The target is ammonia monooxygenase from Duganella.

Target sequence: MSTIGRKLDDFGDNQVAFNCPGCGEIHVLAIGPSAAGTPRPVWGFNGNGDAPTFTPSVLSRAGHYIDGDTKECWCTYEARFGRPSPFKCCVCHSFVTDGQIQFLSDCTHALAGKTVPLPDWTKL

Starting minibinder: QELIDFELLKDIKVKDPSNYEVISVEYADEKKKNVVRVTIFNPNDPDDVREYERTFSRPLSLLDLNLVKALLRLNIFPGPEYRIEQ

Every structure and binding effect described here is a computed prediction, not a measurement.

## Trial 1: L3K

We begin with L3K, and predicted affinity goes up sharply. Neither leucine nor lysine at this binder loop position holds a steady contact with the target. Elsewhere, binder Y82 meets target W43, and binder F41 leaves target Y77. Those shifts hardly explain so large a gain, but this design becomes the incumbent, our running best.

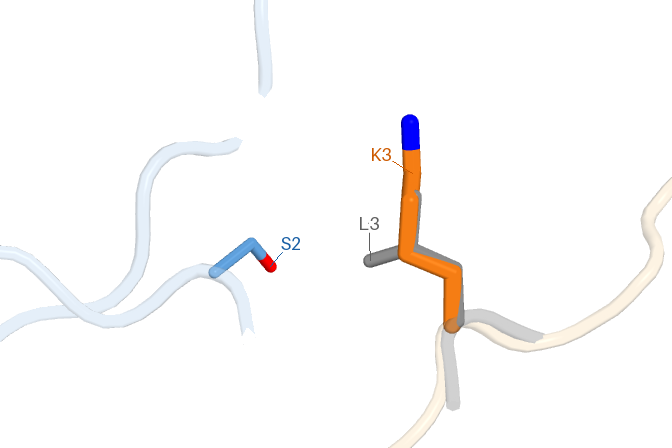
L3K near target S2, with the old side chain gray, the new one orange and the target's residues blue. Throughout, dashed lines are the polar contacts of just the one model drawn; the text goes by what most predictions agree on, which may be fewer bonds.

## Trial 2: N66K and E81G

The sequence containing N66K and E81G is predicted to bind more tightly. On the binder's second helix, lysine keeps asparagine's contacts with target G24 and I26 and adds a hydrogen bond to target N19. The loop glycine gives up a salt bridge to target R61 and moves its backbone hydrogen bond to target G63, while binder R83 pairs with R61's backbone. Lysine's reach or glycine's flexibility could be responsible; we keep both.

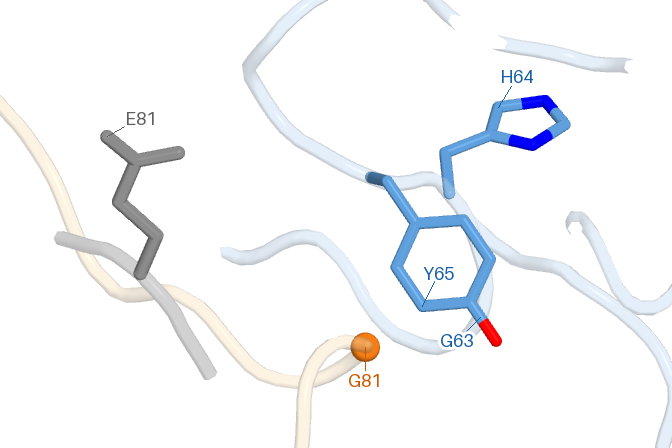
E81G beside target G63, H64 and Y65.

## Trial 3: A70D

After A70D, modelled binding deteriorates badly. Alanine on the second helix rests against target F11, whereas aspartate only grazes target F11 and I26, and binder K69 loses its salt bridge to target E25. This greasy patch probably cannot compensate a carboxylate for shedding water. Alanine stays.

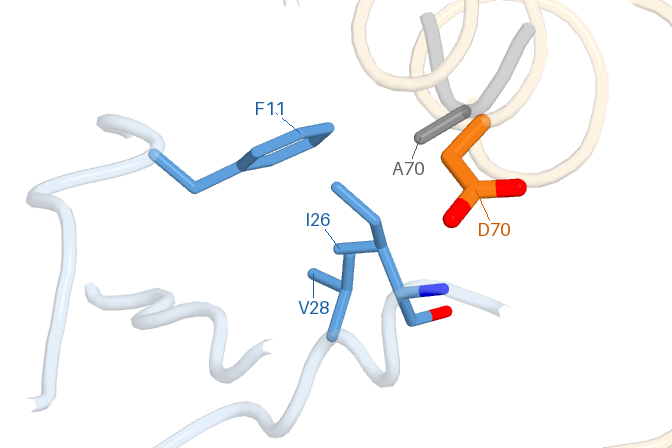
A70D with target F11, I26 and V28.

## Trial 4: L67F and E85K

From L67F with E85K, we expect no real effect on affinity. The helix phenylalanine retains leucine's contacts with target F11 and W121 and adds I26. On the binder's last strand, lysine keeps the backbone hydrogen bond to target L59 but brings positive charge near target R61. The swaps may be harmless or may cancel, and neither is kept.

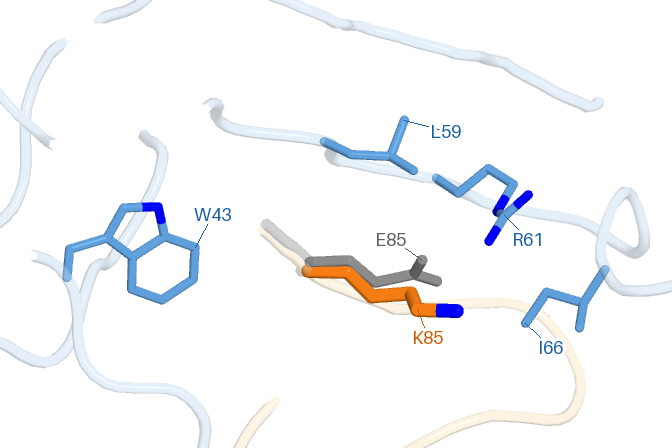
E85K among target W43, L59, R61 and I66.

## Trial 5: P80F

With P80F, predicted affinity goes down. The binder's loop proline only brushes target H64, and phenylalanine does no more against target I66. Perhaps the loop loses rigidity without burying the new ring, though the contacts give no clear explanation. The incumbent stands.

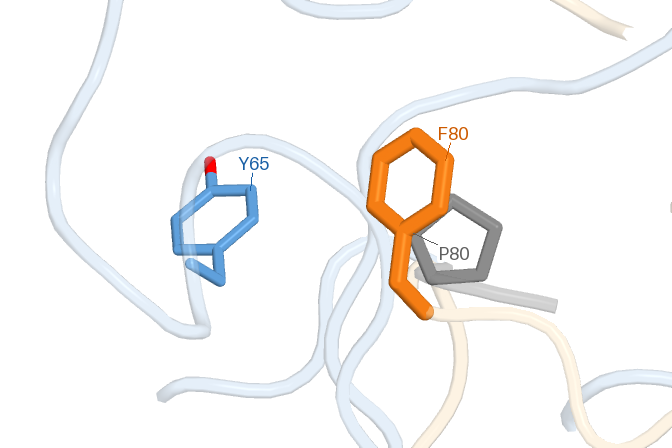
P80F near target Y65.

## Trial 6: Q1G and F41H

The design carrying Q1G and F41H binds more tightly in the prediction. At the binder's tip, glycine gives up glutamine's contact with target T3. On the second strand, histidine lies against target W74, Y77 and P86 as phenylalanine does, and adds a hydrogen bond to Y77. A polar ring may suit this aromatic patch, but we cannot separate the swaps. Both go forward.

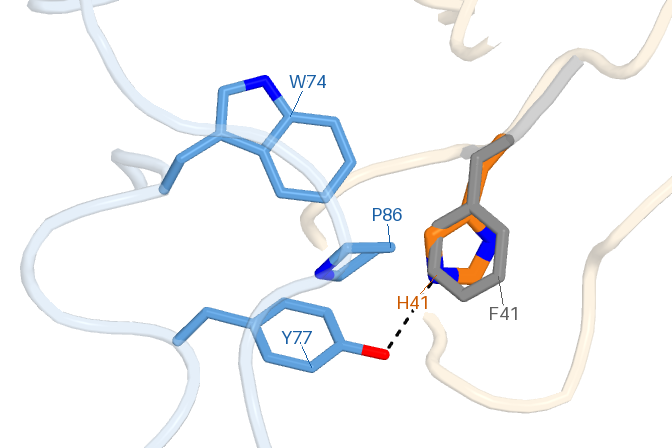
F41H against target W74, Y77 and P86.

## Trial 7: L74R and E85Y

Computed binding weakens after L74R and E85Y. Arginine on the second helix keeps leucine's contacts with target F11 and V28 and hydrogen-bonds to target Q15. Tyrosine preserves the backbone pairing with target L59 but loses the salt bridge to target R61. Charge on a hydrophobic patch, the lost bridge, or both may be the cost. We keep neither.

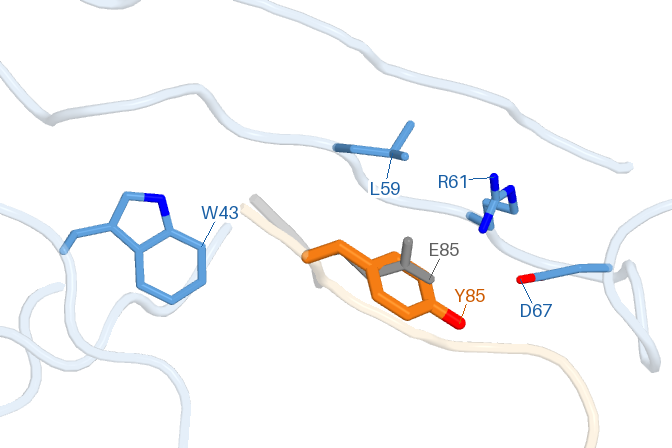
E85Y with target W43, L59, R61 and D67.

## Trial 8: E85P

The expected effect of E85P on affinity is detrimental. Binder position 85 loses its backbone hydrogen bond to target L59 and its salt bridge to target R61, touching target P56 instead. Proline has no amide hydrogen to donate, so it likely disrupts the strand pairing. Glutamate remains.

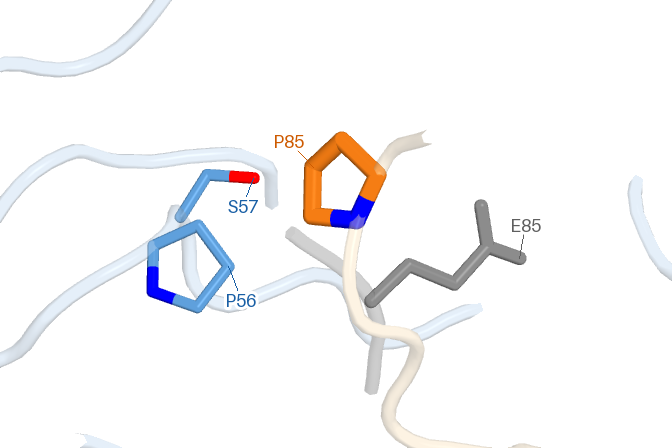
E85P beside target P56 and S57.

## Trial 9: P43L and L71Y

With P43L and L71Y, predicted affinity rises. The loop leucine retains contact with target W74 and a backbone hydrogen bond to target R80, while trading target Y65 for C73. The helix tyrosine takes over leucine's place against target F11, which binder F6 now also reaches. Better hydrophobic coverage may outweigh binder H41 losing its hydrogen bond to target Y77. Both swaps join the incumbent.

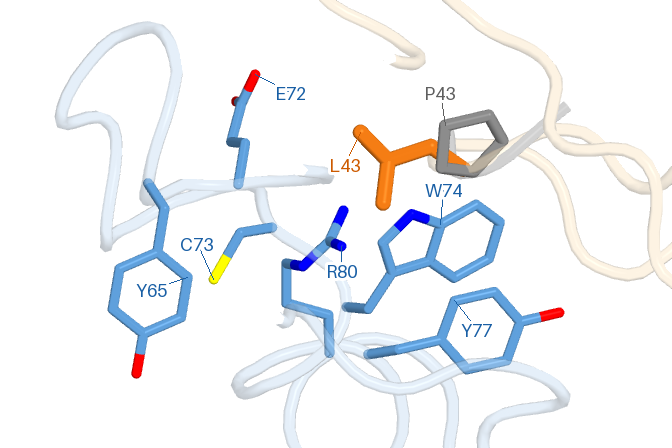
P43L among target Y65, C73, W74 and R80.

## Trial 10: L62K and P80I

The sequence containing L62K and P80I is predicted to bind about as tightly as the incumbent. Binder position 62, on the second helix, has no lasting target contact either way. The loop isoleucine settles against target G63 with a backbone hydrogen bond, but the pair brings no net gain and is set aside.

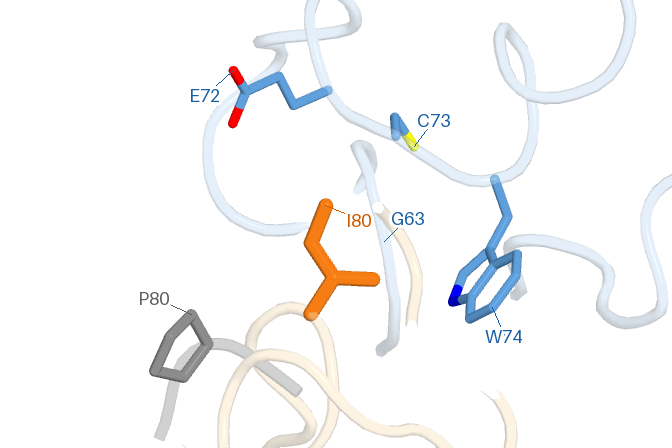
P80I with target G63, E72, C73 and W74.

## Trial 11: E21A and L62N

After E21A and L62N, modelled binding remains comparable. Alanine on the first strand still touches target W74 and F87, suggesting that glutamate's charge matters little there. Binder position 62 again makes no steady contact. The incumbent is unchanged.

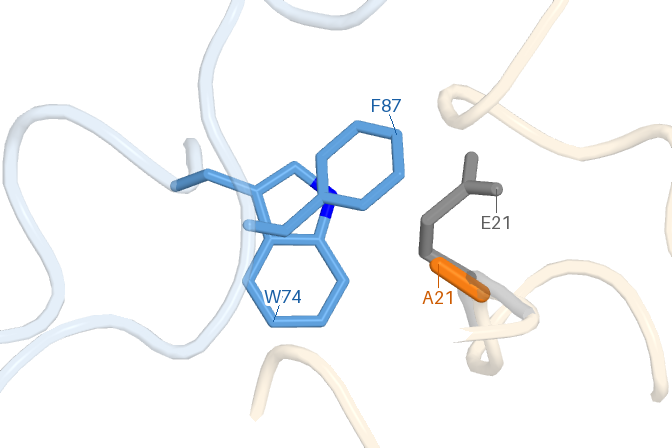
E21A against target W74 and F87.

## Trial 12: L43I and L63M

We expect essentially no change in affinity from L43I and L63M. The loop isoleucine preserves leucine's contacts and adds target E72. The helix methionine keeps target N19 and W121, exchanging L124 for I26. Both sites seem to accept similar hydrophobic side chains, and we retain the leucines.

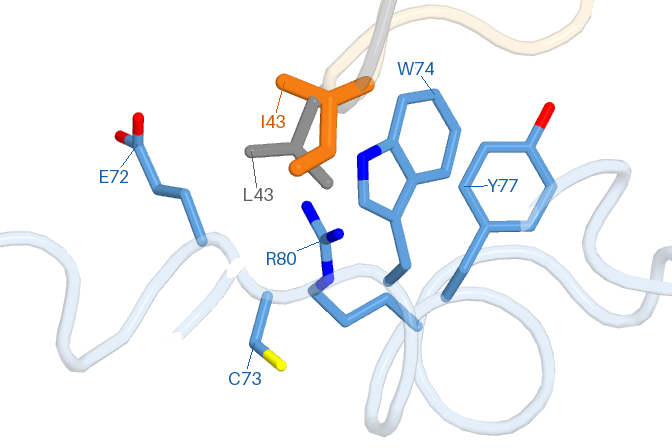
L43I among target E72, C73, W74 and R80.

## Trial 13: K69T and R83Y

With K69T and R83Y, predicted affinity falls. Threonine on the second helix, short and neutral, loses lysine's salt bridge to target E25. On the last strand, tyrosine keeps the backbone bond to target R61 but leans on that residue instead of target I66. The lost bridge is a plausible cause, although binder R73 picks up target E25 and tyrosine may contribute. Both swaps are dropped.

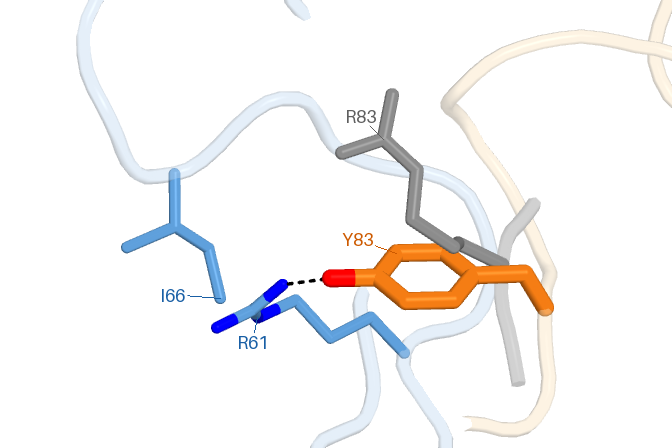
R83Y beside target R61 and I66.

## Trial 14: P80I and E85P

The design carrying P80I and E85P is predicted to bind more loosely. The loop isoleucine contacts target G63, H64 and C73. Proline meets target P41, W43 and P56, but the binder strand loses its backbone bonds to target L59 and R61, along with the salt bridge. Since E85P also hurts alone, proline is the likelier cause. The incumbent holds.

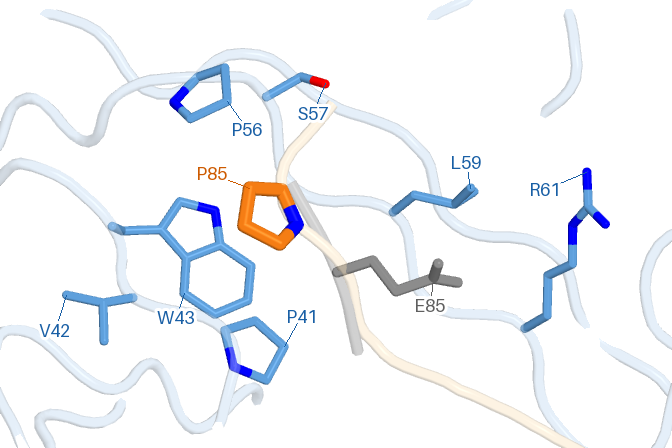
E85P with target P41, W43, P56, L59 and R61.

## Trial 15: Y82R

Computed binding stays much the same after Y82R. The loop tyrosine only skims the target around H27 and S60, and arginine rests against target A62. By this stage the ring apparently contributes little, but the swap offers no advantage and is not kept.

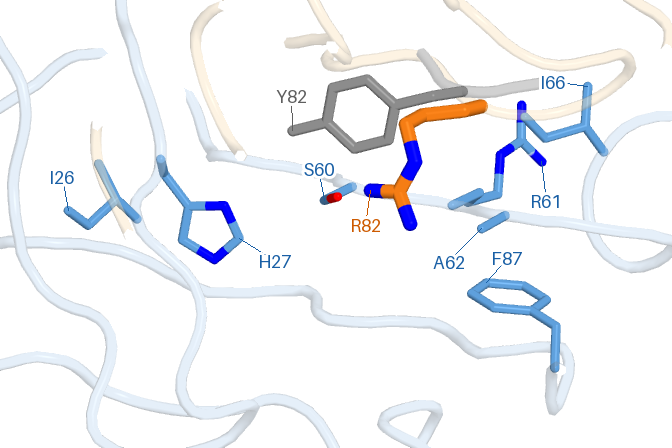
Y82R near target H27, S60, R61 and A62.

## Trial 16: L63M and E85Q

The expected effect of L63M with E85Q is neutral. The helix methionine again trades target L124 for I26. Glutamine maintains the strand's backbone bond to target L59 and replaces the salt bridge to target R61 with a hydrogen bond. This suggests that pairing matters more here than charge. We stay with the incumbent.

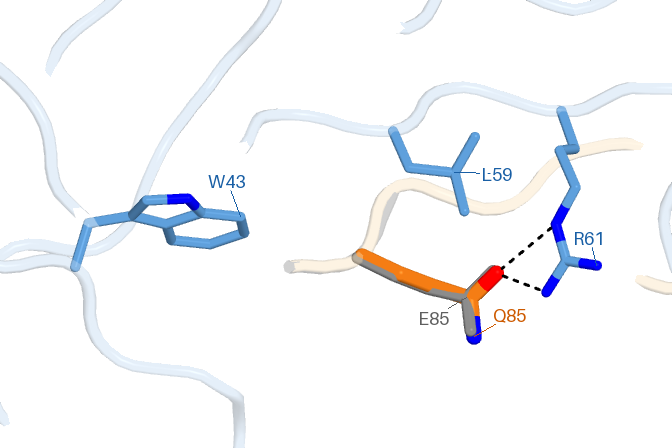
E85Q beside target W43, L59 and R61.

## Trial 17: L43P and L67R

With L43P and L67R, predicted affinity drops. Returning proline to the loop removes the contact with target C73. The helix arginine gains a salt bridge to target D9, but loses target I26 and brings charge beside target F11 and W121. The binder's tip also loses bonds to target S2 and D10. Either swap could cost hydrophobic contact, and neither is kept.

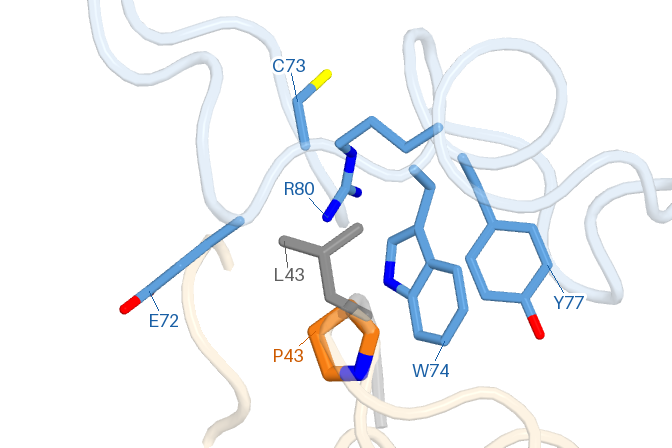
L43P among target C73, W74, Y77 and R80.

## What this target wants

The best design overall comes from trial 9 and carries Q1G, L3K, F41H, P43L, N66K, L71Y and E81G. It is predicted to bind far better than the start, with a confidently modelled interface.

Final sequence: GEKIDFELLKDIKVKDPSNYEVISVEYADEKKKNVVRVTIHNLNDPDDVREYERTFSRPLSLLDLKLVKAYLRLNIFPGPGYRIEQ

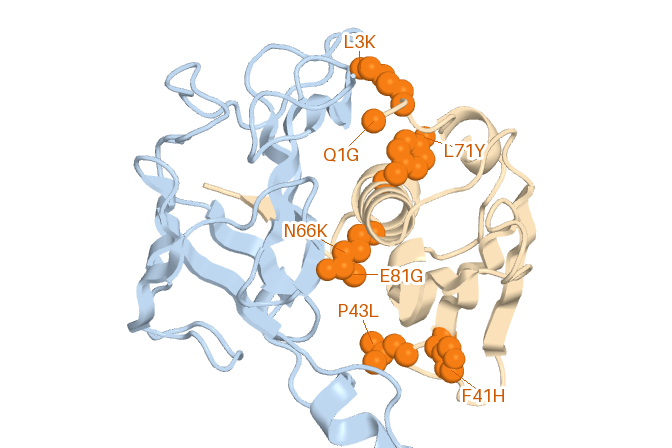
The whole final complex, with the target pale blue, the binder pale orange and side chains that differ from the start as orange spheres.

The predictions favor a binder helix with a hydrophobic face: L63, L67, a small A70, Y71 and L74 cover target F11, I26, V28 and W121. Along its edge they favor long, basic side chains, with binder K66 reaching the backbone of target G24 and binder K69 pairing with target E25.

They also favor a last strand whose backbone, at binder positions 83 and 85, pairs with target R61 and L59. Binder I84 supplies hydrophobic contact between them, and glutamate or glutamine appears to serve at 85. Binder H41, an aliphatic residue at 43, and P46 cover the ring-rich patch around target W74, Y77 and P86, with binder D47 bridging to target R83. Lysine is favored at binder position 3, which meets target D10 in the final model.

The clearest things to avoid, by these predictions, are aspartate at binder position 70, proline at 85 and phenylalanine at 80. Arginine on the helix's hydrophobic face and loss of binder K69 also look unfavorable, though that evidence comes only from paired swaps.